# Fitting a minibinder to a Bacillales Fic protein

This site poses a problem of mixed chemistry: greasy side chains on the target's helices sit beside charged groups and polar loops. A binder has to cover the oily patches without stranding a charge or burying an unpaired hydrogen-bonding group.

The target was a Fic family protein from Bacillales: QYVLKLPSDTTFNLMTACKINSFISYNESLEWGVLRTGNVGIHGVDYTPTIPIESEVVSTLNAIRYSEGSLTYKALKYMYYAMRTQLFWDGNKRTAIVSANAIMMLNGLGIVNISEQQLEHWNQLLSEFYETNNDEKIIQWTYDNCVHGIDY

The starting binder had 72 residues, with two contacting helices and a loop between them: SEEAKRLKEILKEVDENSDENYAGQDEYDAKDLFADLDEDDTEAERKRKLRREVRANALLLLPVVEEMDADN

Computed backbone of the complex, before any changes:
């Protein structure tokens, strides 16, 4: 098997996530396309994410980028980190999924997509992840059930 | 950039593999990223739904990548 390439500077870059969020959340929140500067809540879980600090976010994205593992695994790590941290005022799930798909699609790895039939189970796993900060179960489930290779 | 070229190639390939009644009526915008994949779908139905998701992501990502290129 090939040694996996590092993802491009474009895909593991906070500015890219910000630009994605700006397109997704334009006019739908206090600010869009920038890290939030105030508190948000996540409905239904006993967890309040702290306000993101840019240097810590960048450091975490770099740690994921340069870690061991497949690019697909790294895309999912990034996706769930972004969701739990709640980087933005709004559009956090959508921005995270599109950001992961940037990594996946640009490297010929297919896409990640949670279907409508999967939403109830996904939300259960997501709530557990939010409360525990343990992403192993939800990443494994997503990898096994929500990653789709396609011929274009 | 290389990323923009790749996204344009993905869009071209997806469009070439779609049937003619797919355009417009079946496209999702990027805000609706949860496809209606069904375990009972035929292989053709599954591929059509997945191509729709690929197109939605690529259409969103292309202007993002192009803005990143311009900012360099």
């Amino acid at each position: 098997q090939y040694v996996l390439k590092l993802p491009s500077d474009t895909t593991f870059n906070l500015m890219t996530a910000c630009k994605i969020n700006s397109f997704i959340s334009y006019n739908e929140s206090l600010e869009w396309g920038v890290l939030r500067t105030g508190n948000v809540g996540i409905h239904g879980v006993d967890y309040t994410p702290t306000i993101p600090i840019e240097s810590e976010v960048v450091s975490t994205l770099n740690a994921i980028r340069y870690s061991e593992g497949s690019l697909t695994y790294k895309a999912l790590k990034y996706m769930y980190y972004a969701m739990r941290t709640q980087l933005f005022w709004d559009g956090n799930k959508r921005t995270a999924i599109v950001s992961a798909n940037a990594i996946m699609m640009l490297n010929g790895l297919g896409i990640v997509n949670i279907s409508e039939q999967q939403l109830e189970h996904w939300n259960q796993l997501l709530s557990e992840f939010y409360e525990t900060n343990n992403d192993e179960k939800i990443i494994q489930w997503t990898y096994d059930n929500c990653v789709h290779g396609i011929d274009y | 950039s290389e990323e923009a070229k790749r996204l344009k190639e993905i869009l071209k390939e997806v469009d070439e593999n779609s049937d003619e009644n797919y355009a417009g009526q079946d496209e999702y915008d990027a805000k609706d990223l949860f496809a209606d994949l069904d375990e009972d779908d035929t292989e053709a139905e599954r591929k059509r739904k997945l191509r729709r998701e690929v197109r939605a992501n690529a259409l969103l990502l292309l202007p993002v990548v192009e803005e990143m290129d311009a900012d360099n």

All structures and binding outcomes here are computer predictions, not measurements. Each round's swaps were made in the binder and compared with the incumbent, the best design so far.

## 1. Phe34Met/Leu50Lys/Asp71Asn

Loop residue Phe34 lay against target Ile97, Ile114, Leu119 and Trp122. In helix 2, Leu50 touched target His148 and Ile150, and Asp71 paired with target Lys19. The resulting binder was predicted to be far looser than the incumbent. It had no reliable pose, so the lost ring, new charge and removed salt bridge all remained suspects.

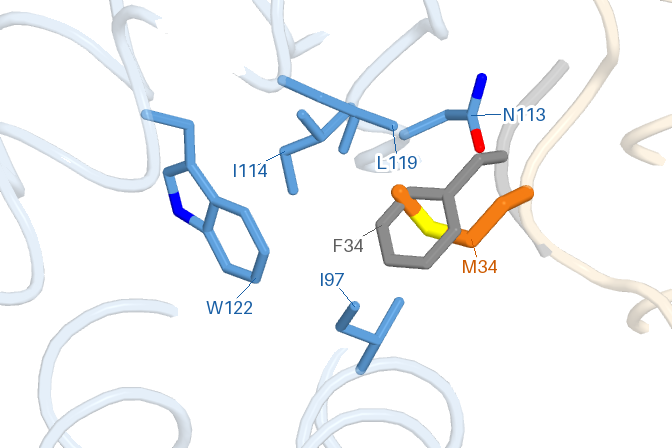
Phe34Met near target Ile97, Leu119 and Trp122, with the old side chain gray, the new one orange and target residues blue. The close-ups each come from a single predicted structure, whose polar contacts are dashed; the description keeps to bonds found in a majority of the models.

## 2. Asn17Gly/Phe34Ile

Asn17, in helix 1, hydrogen-bonded to the backbone of target Tyr152, while Phe34 occupied its hydrophobic patch. The variant showed reduced binding in the prediction. Neither replacement kept steady contact, plausibly because glycine has no side chain and isoleucine lacks the ring's reach.

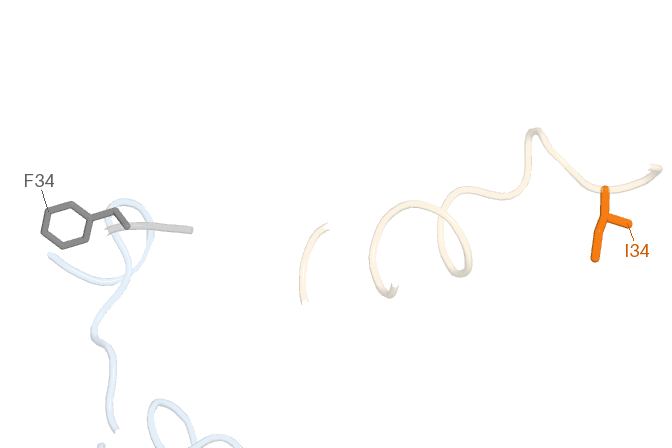
Phe34Ile, with the old binder overlaid on the new pose.

## 3. Leu33Trp/Val64Asp

Leu33 rested on target Arg94, Ile97 and Val98, and Val64 on target Lys19, Ile20 and Phe23. With these swaps present, the modelled hold loosened drastically. No convincing pose emerged. Burying aspartate was probably costly, though tryptophan may also have crowded the loop.

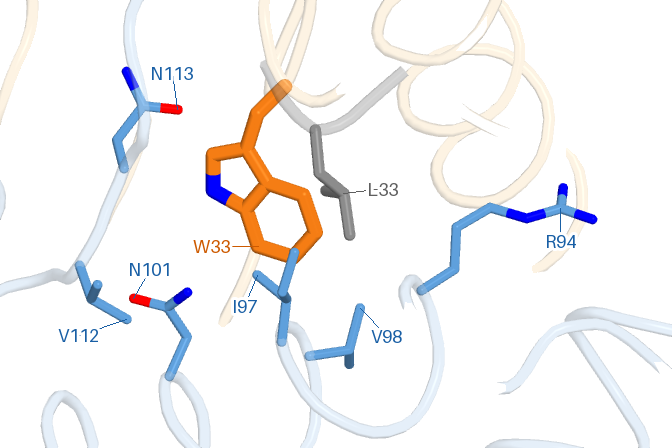
Leu33Trp near target Arg94, Ile97 and Val98.

## 4. Val54Glu/Leu60Tyr/Glu67Trp

Along helix 2, Val54 touched target Ile111, Ile150 and Tyr152, Leu60 touched target Ile24 and Val98, and Glu67 formed a salt bridge with target Lys19. The variant lost much of its predicted affinity. Its placement was uncertain, and buried charge, extra bulk or the broken ion pair could each explain that.

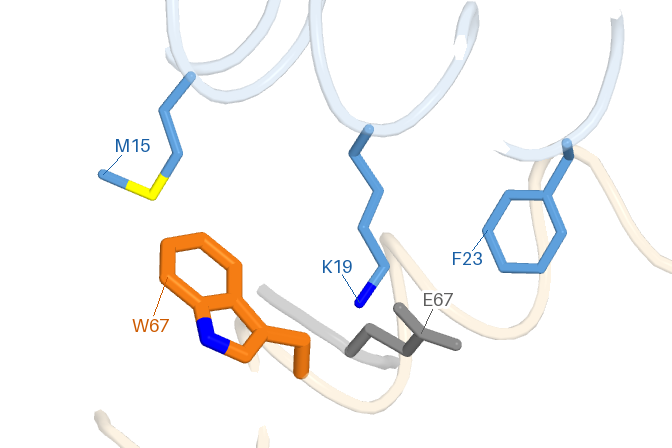
Glu67Trp near target Met15, Lys19 and Phe23.

## 5. Ile10Leu/Glu67Arg

Ile10 leaned on target Met105, and Glu67 on target Lys19 and Phe23. This variant probably bound far worse, according to the model. It found no dependable pose. Arginine facing lysine suggested repulsion, but the conservative Ile10Leu was never tested alone.

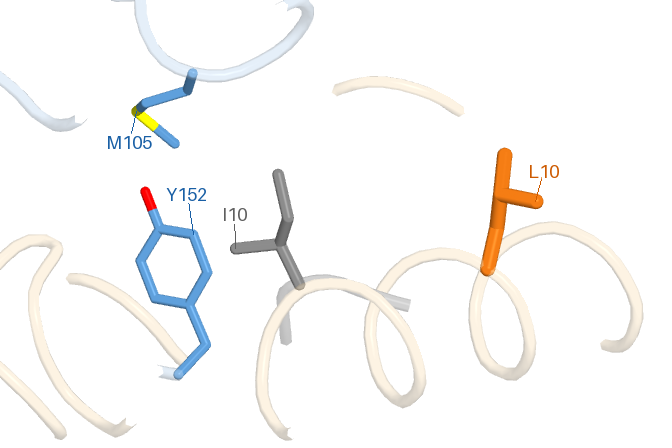
Ile10Leu overlaid on the earlier pose, near target Met105 and Tyr152.

## 6. Glu13Asp/Leu61Ile

Glu13 touched target Tyr152, and Leu61 nestled among target Ile20, Val98 and Ala102. The result was a looser predicted binder. Asp13 made no steady contact, Ile61 lost target Ile20, and binder Asn17 lost its hydrogen bond. Shortening one side chain and moving another's branch point may have spoiled the fit.

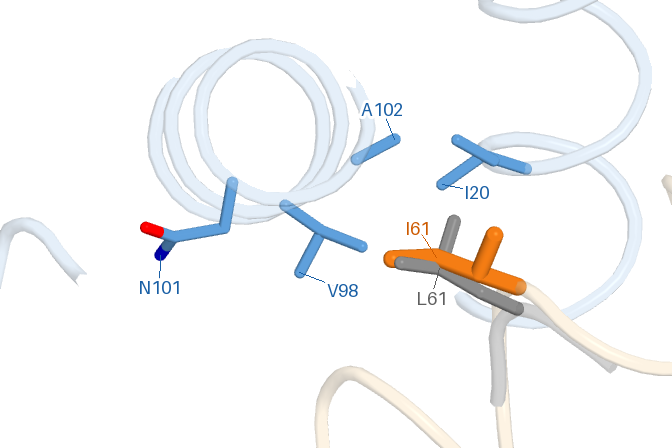
Leu61Ile near target Ile20, Val98 and Ala102.

## 7. Glu13His/Leu33Ile/Phe34Lys

Glu13 met target Tyr152, while Leu33 and Phe34 shared the patch around target Ile97. The variant showed reduced computed binding. His13 hydrogen-bonded to the target Tyr152 backbone, but both new loop residues disengaged and binder Ala35 lost its backbone hydrogen bonds. Lysine was probably ill suited to that oily surface.

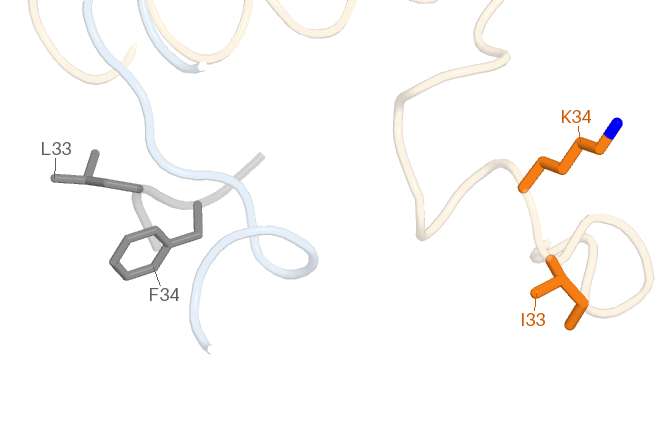
Phe34Lys/Leu33Ile, with the old binder overlaid on the new pose.

## 8. Phe34Leu/Asn57Ile/Leu60Trp

Phe34 covered target Ile97 and its neighbours, Asn57 hydrogen-bonded to target Asn101, and Leu60 met target Ile24 and Val98. With these swaps, the predicted hold loosened. Leu34 only grazed the target, Ile57 kept its packing without the hydrogen bond, and Trp60 traded target Val98 for Phe23. Hydrophobicity alone apparently did not suffice.

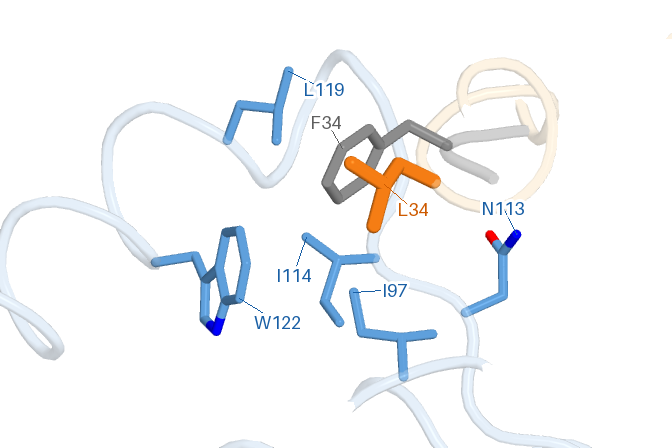
Phe34Leu near target Ile97, Leu119 and Trp122.

## 9. Lys5Ala/Glu53Gln/Asn57Gln

Lys5 had no steady contact, Glu53 brushed target Ile111 and Asn113, and Asn57 touched target Asn101 and Met105. The variant gained greatly in predicted affinity and became the incumbent, carrying all three swaps forward.

Gln53 packed against both its neighbours and hydrogen-bonded to target Asn113. Gln57 kept the bond to target Asn101 and also reached Val98. Binder Phe34 shifted from target Ile114 and Leu119 toward Arg94 and Val98, while Ala5 made no steady contact. Neutral amides plausibly suited this partly polar surface, but no swap was isolated.

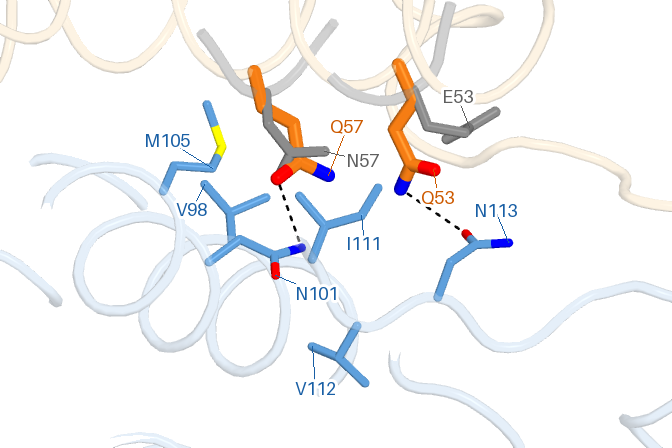
Asn57Gln/Glu53Gln near target Val98, Asn101, Ile111 and Asn113.

## 10. Gln57Asn/Pro63Lys

Gln57 spanned target Val98, Asn101 and Met105, and Pro63 touched target Phe23. The model had this variant binding about equally, so the incumbent stayed. Asn57 retained only target Met105, and Lys63 still met Phe23. Unless lysine compensated, Gln57 was not essential to the earlier gain.

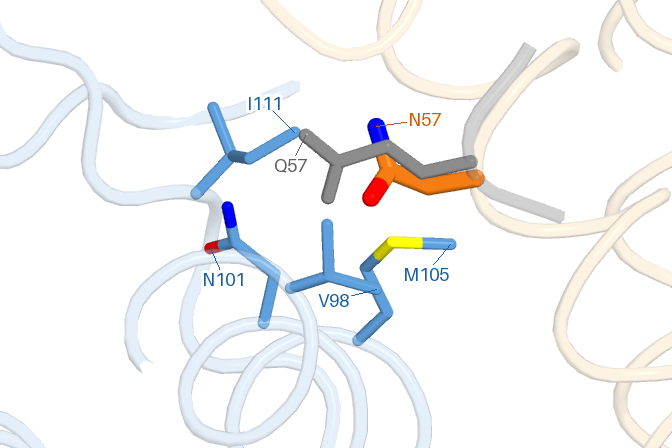
Gln57Asn near target Val98, Asn101 and Met105.

## 11. Glu3Leu/Glu13Phe/Gln53Ala

Glu3 hydrogen-bonded to target Ser8 and Thr10, Glu13 touched target Tyr152, and Gln53 bonded to target Asn113. The resulting binder was predicted to be about as tight as the incumbent, and was not kept. Leu3 touched target Leu106, Phe13 met Tyr152, and Ala53 skimmed Ile111. The lost hydrogen bonds seemed dispensable, perhaps because water could replace them.

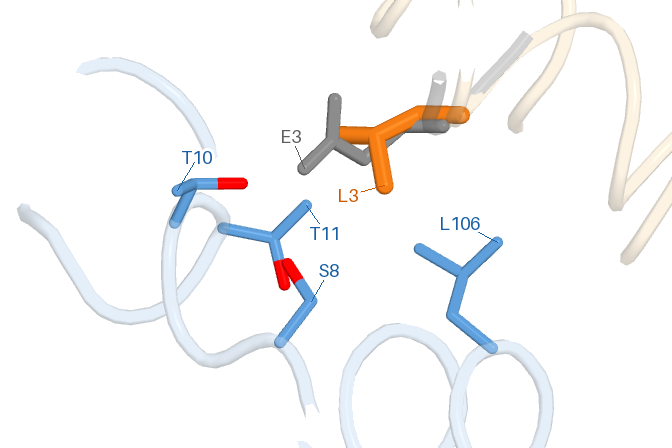
Glu3Leu near target Ser8, Thr10 and Leu106.

## 12. Glu3Gly/Leu50Tyr/Arg51Tyr

Glu3 bonded to target Ser8 and Thr10, Leu50 covered target Ile111, His148 and Ile150, and Arg51 bonded to the backbone of target Asp151 and Tyr152. The variant showed essentially unchanged predicted binding and was set aside. Tyr50 added a hydrogen bond to the target Ile150 backbone, possibly offsetting the near loss of contact at Gly3 and Tyr51.

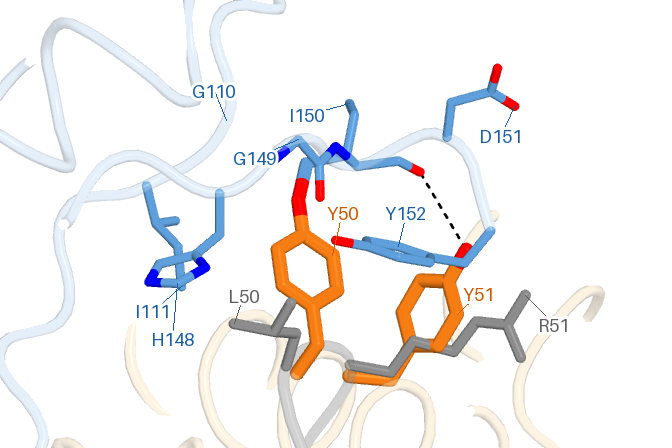
Leu50Tyr/Arg51Tyr near target His148, Ile150, Asp151 and Tyr152.

## 13. Glu3Trp/Gln53Ala

Glu3 sat by target Ser8, Thr10 and Leu106, and Gln53 by target Ile111 and Asn113. With both replaced, the modelled hold stayed about level, leaving the incumbent in place. Trp3 spread over target Thr10, Thr11 and Leu106, while Ala53 lost contact. Both positions again looked tolerant.

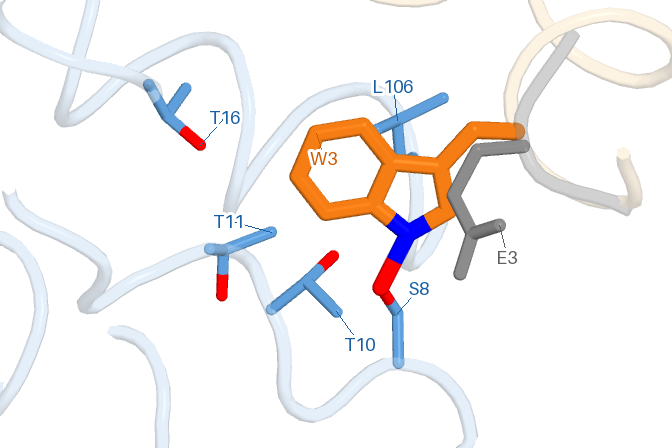
Glu3Trp near target Thr10, Thr11 and Leu106.

## 14. Lys47Arg/Val64Arg

Lys47 formed a salt bridge with target Asp151, and Val64 sat against target Ile20 and Phe23. The variant suffered a large loss of predicted affinity. No trustworthy pose remained. Since Lys47Arg preserved charge, the likelier cause was putting a charge at position 64, as in round 3.

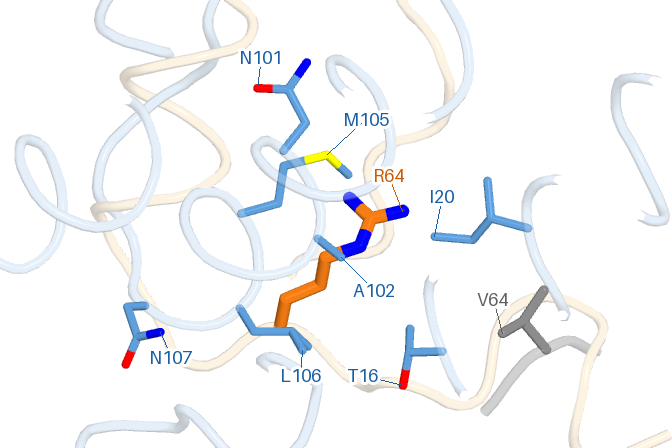
Val64Arg overlaid on the earlier pose, near target Thr16, Ile20 and Ala102.

## 15. Leu37Phe/Arg46Lys/Val54Ile

Leu37 touched target His148, Arg46 hydrogen-bonded to it, and Val54 met target Ile111, Ile150 and Tyr152. By the model, this variant probably bound about equally, and it was not adopted. Phe37 added target Ser115, Lys46 disengaged, and Ile54 kept Ile150 and Tyr152. Small gains and losses may have cancelled.

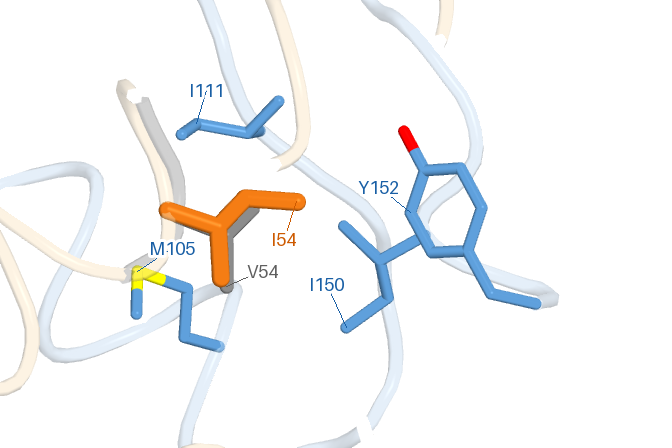
Val54Ile near target Ile111, Ile150 and Tyr152.

## 16. Glu2Ala/Asp71Gln

Glu2 had no steady contact, and Asp71 paired with target Lys19. The resulting binder was predicted to be tighter and became the incumbent. Ala2 stayed clear, Gln71 just brushed target Met15 and Lys19, and binder Glu3 traded its bond to target Ser8 for one to the Thr10 backbone. These contacts did not explain the gain, though the Asp71 salt bridge was evidently expendable.

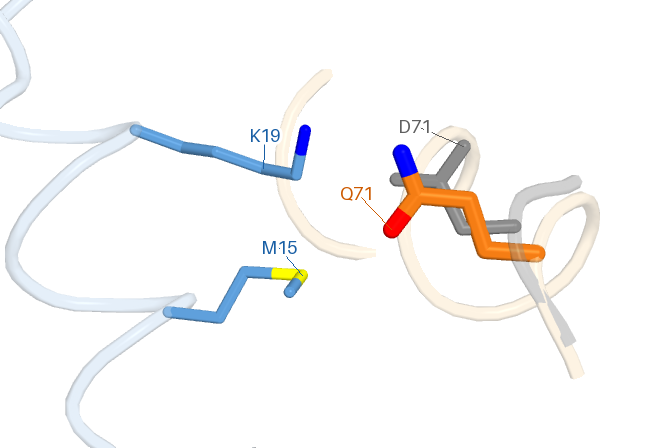
Asp71Gln near target Met15 and Lys19.

## 17. Phe34Leu/Glu39Ile/Leu60Ile

Phe34 covered target Arg94, Ile97 and Val98, the Glu39 backbone bonded to target Gln117, and Leu60 touched target Ile20, Phe23 and Ile24. The variant showed sharply reduced predicted binding. Leu34 and Ile39 lost steady contact, and Ile60 kept only target Phe23, suggesting poorer packing in both loop and helix.

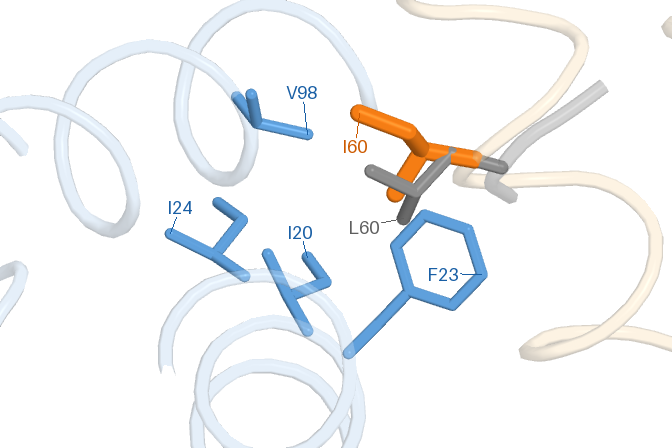
Leu60Ile near target Ile20, Phe23, Ile24 and Val98.

## What this target wants

The best design came from round 16. It carried Glu2Ala/Lys5Ala/Glu53Gln/Asn57Gln/Asp71Gln and was predicted to bind far better than the start, with a confidently modelled interface.

Its sequence: SAEAARLKEILKEVDENSDENYAGQDEYDAKDLFADLDEDDTEAERKRKLRRQVRAQALLLLPVVEEMDAQN

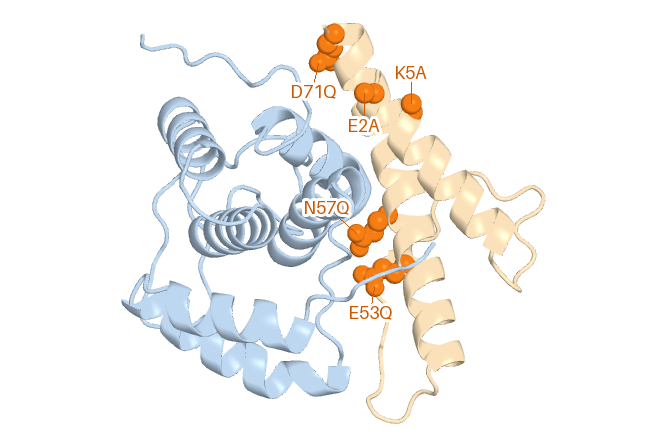
The final complex, with the target pale blue, the binder pale orange and changed side chains as orange spheres.

The predictions favor a well-fitted hydrophobic core: binder Phe34 against target Arg94, Ile97 and Val98, and binder Leu60, Leu61 and Val64 around target Ile20. Every variant altering these positions fared worse, although always with accompanying swaps. Binder positions 50 and 54 appear to want uncharged, largely hydrophobic side chains over target Ile150, and position 67 an acid facing target Lys19.

At the polar margins, the predictions favor neutral side chains at binder positions 53, 57 and 71, with glutamine in the best design but no single one shown to be essential. Position 3 tolerated anything from glycine to tryptophan. They argue against charges at 34, 50, 54 or 64, a positive residue at 67, and assuming that one hydrophobic shape can stand in for another in the core.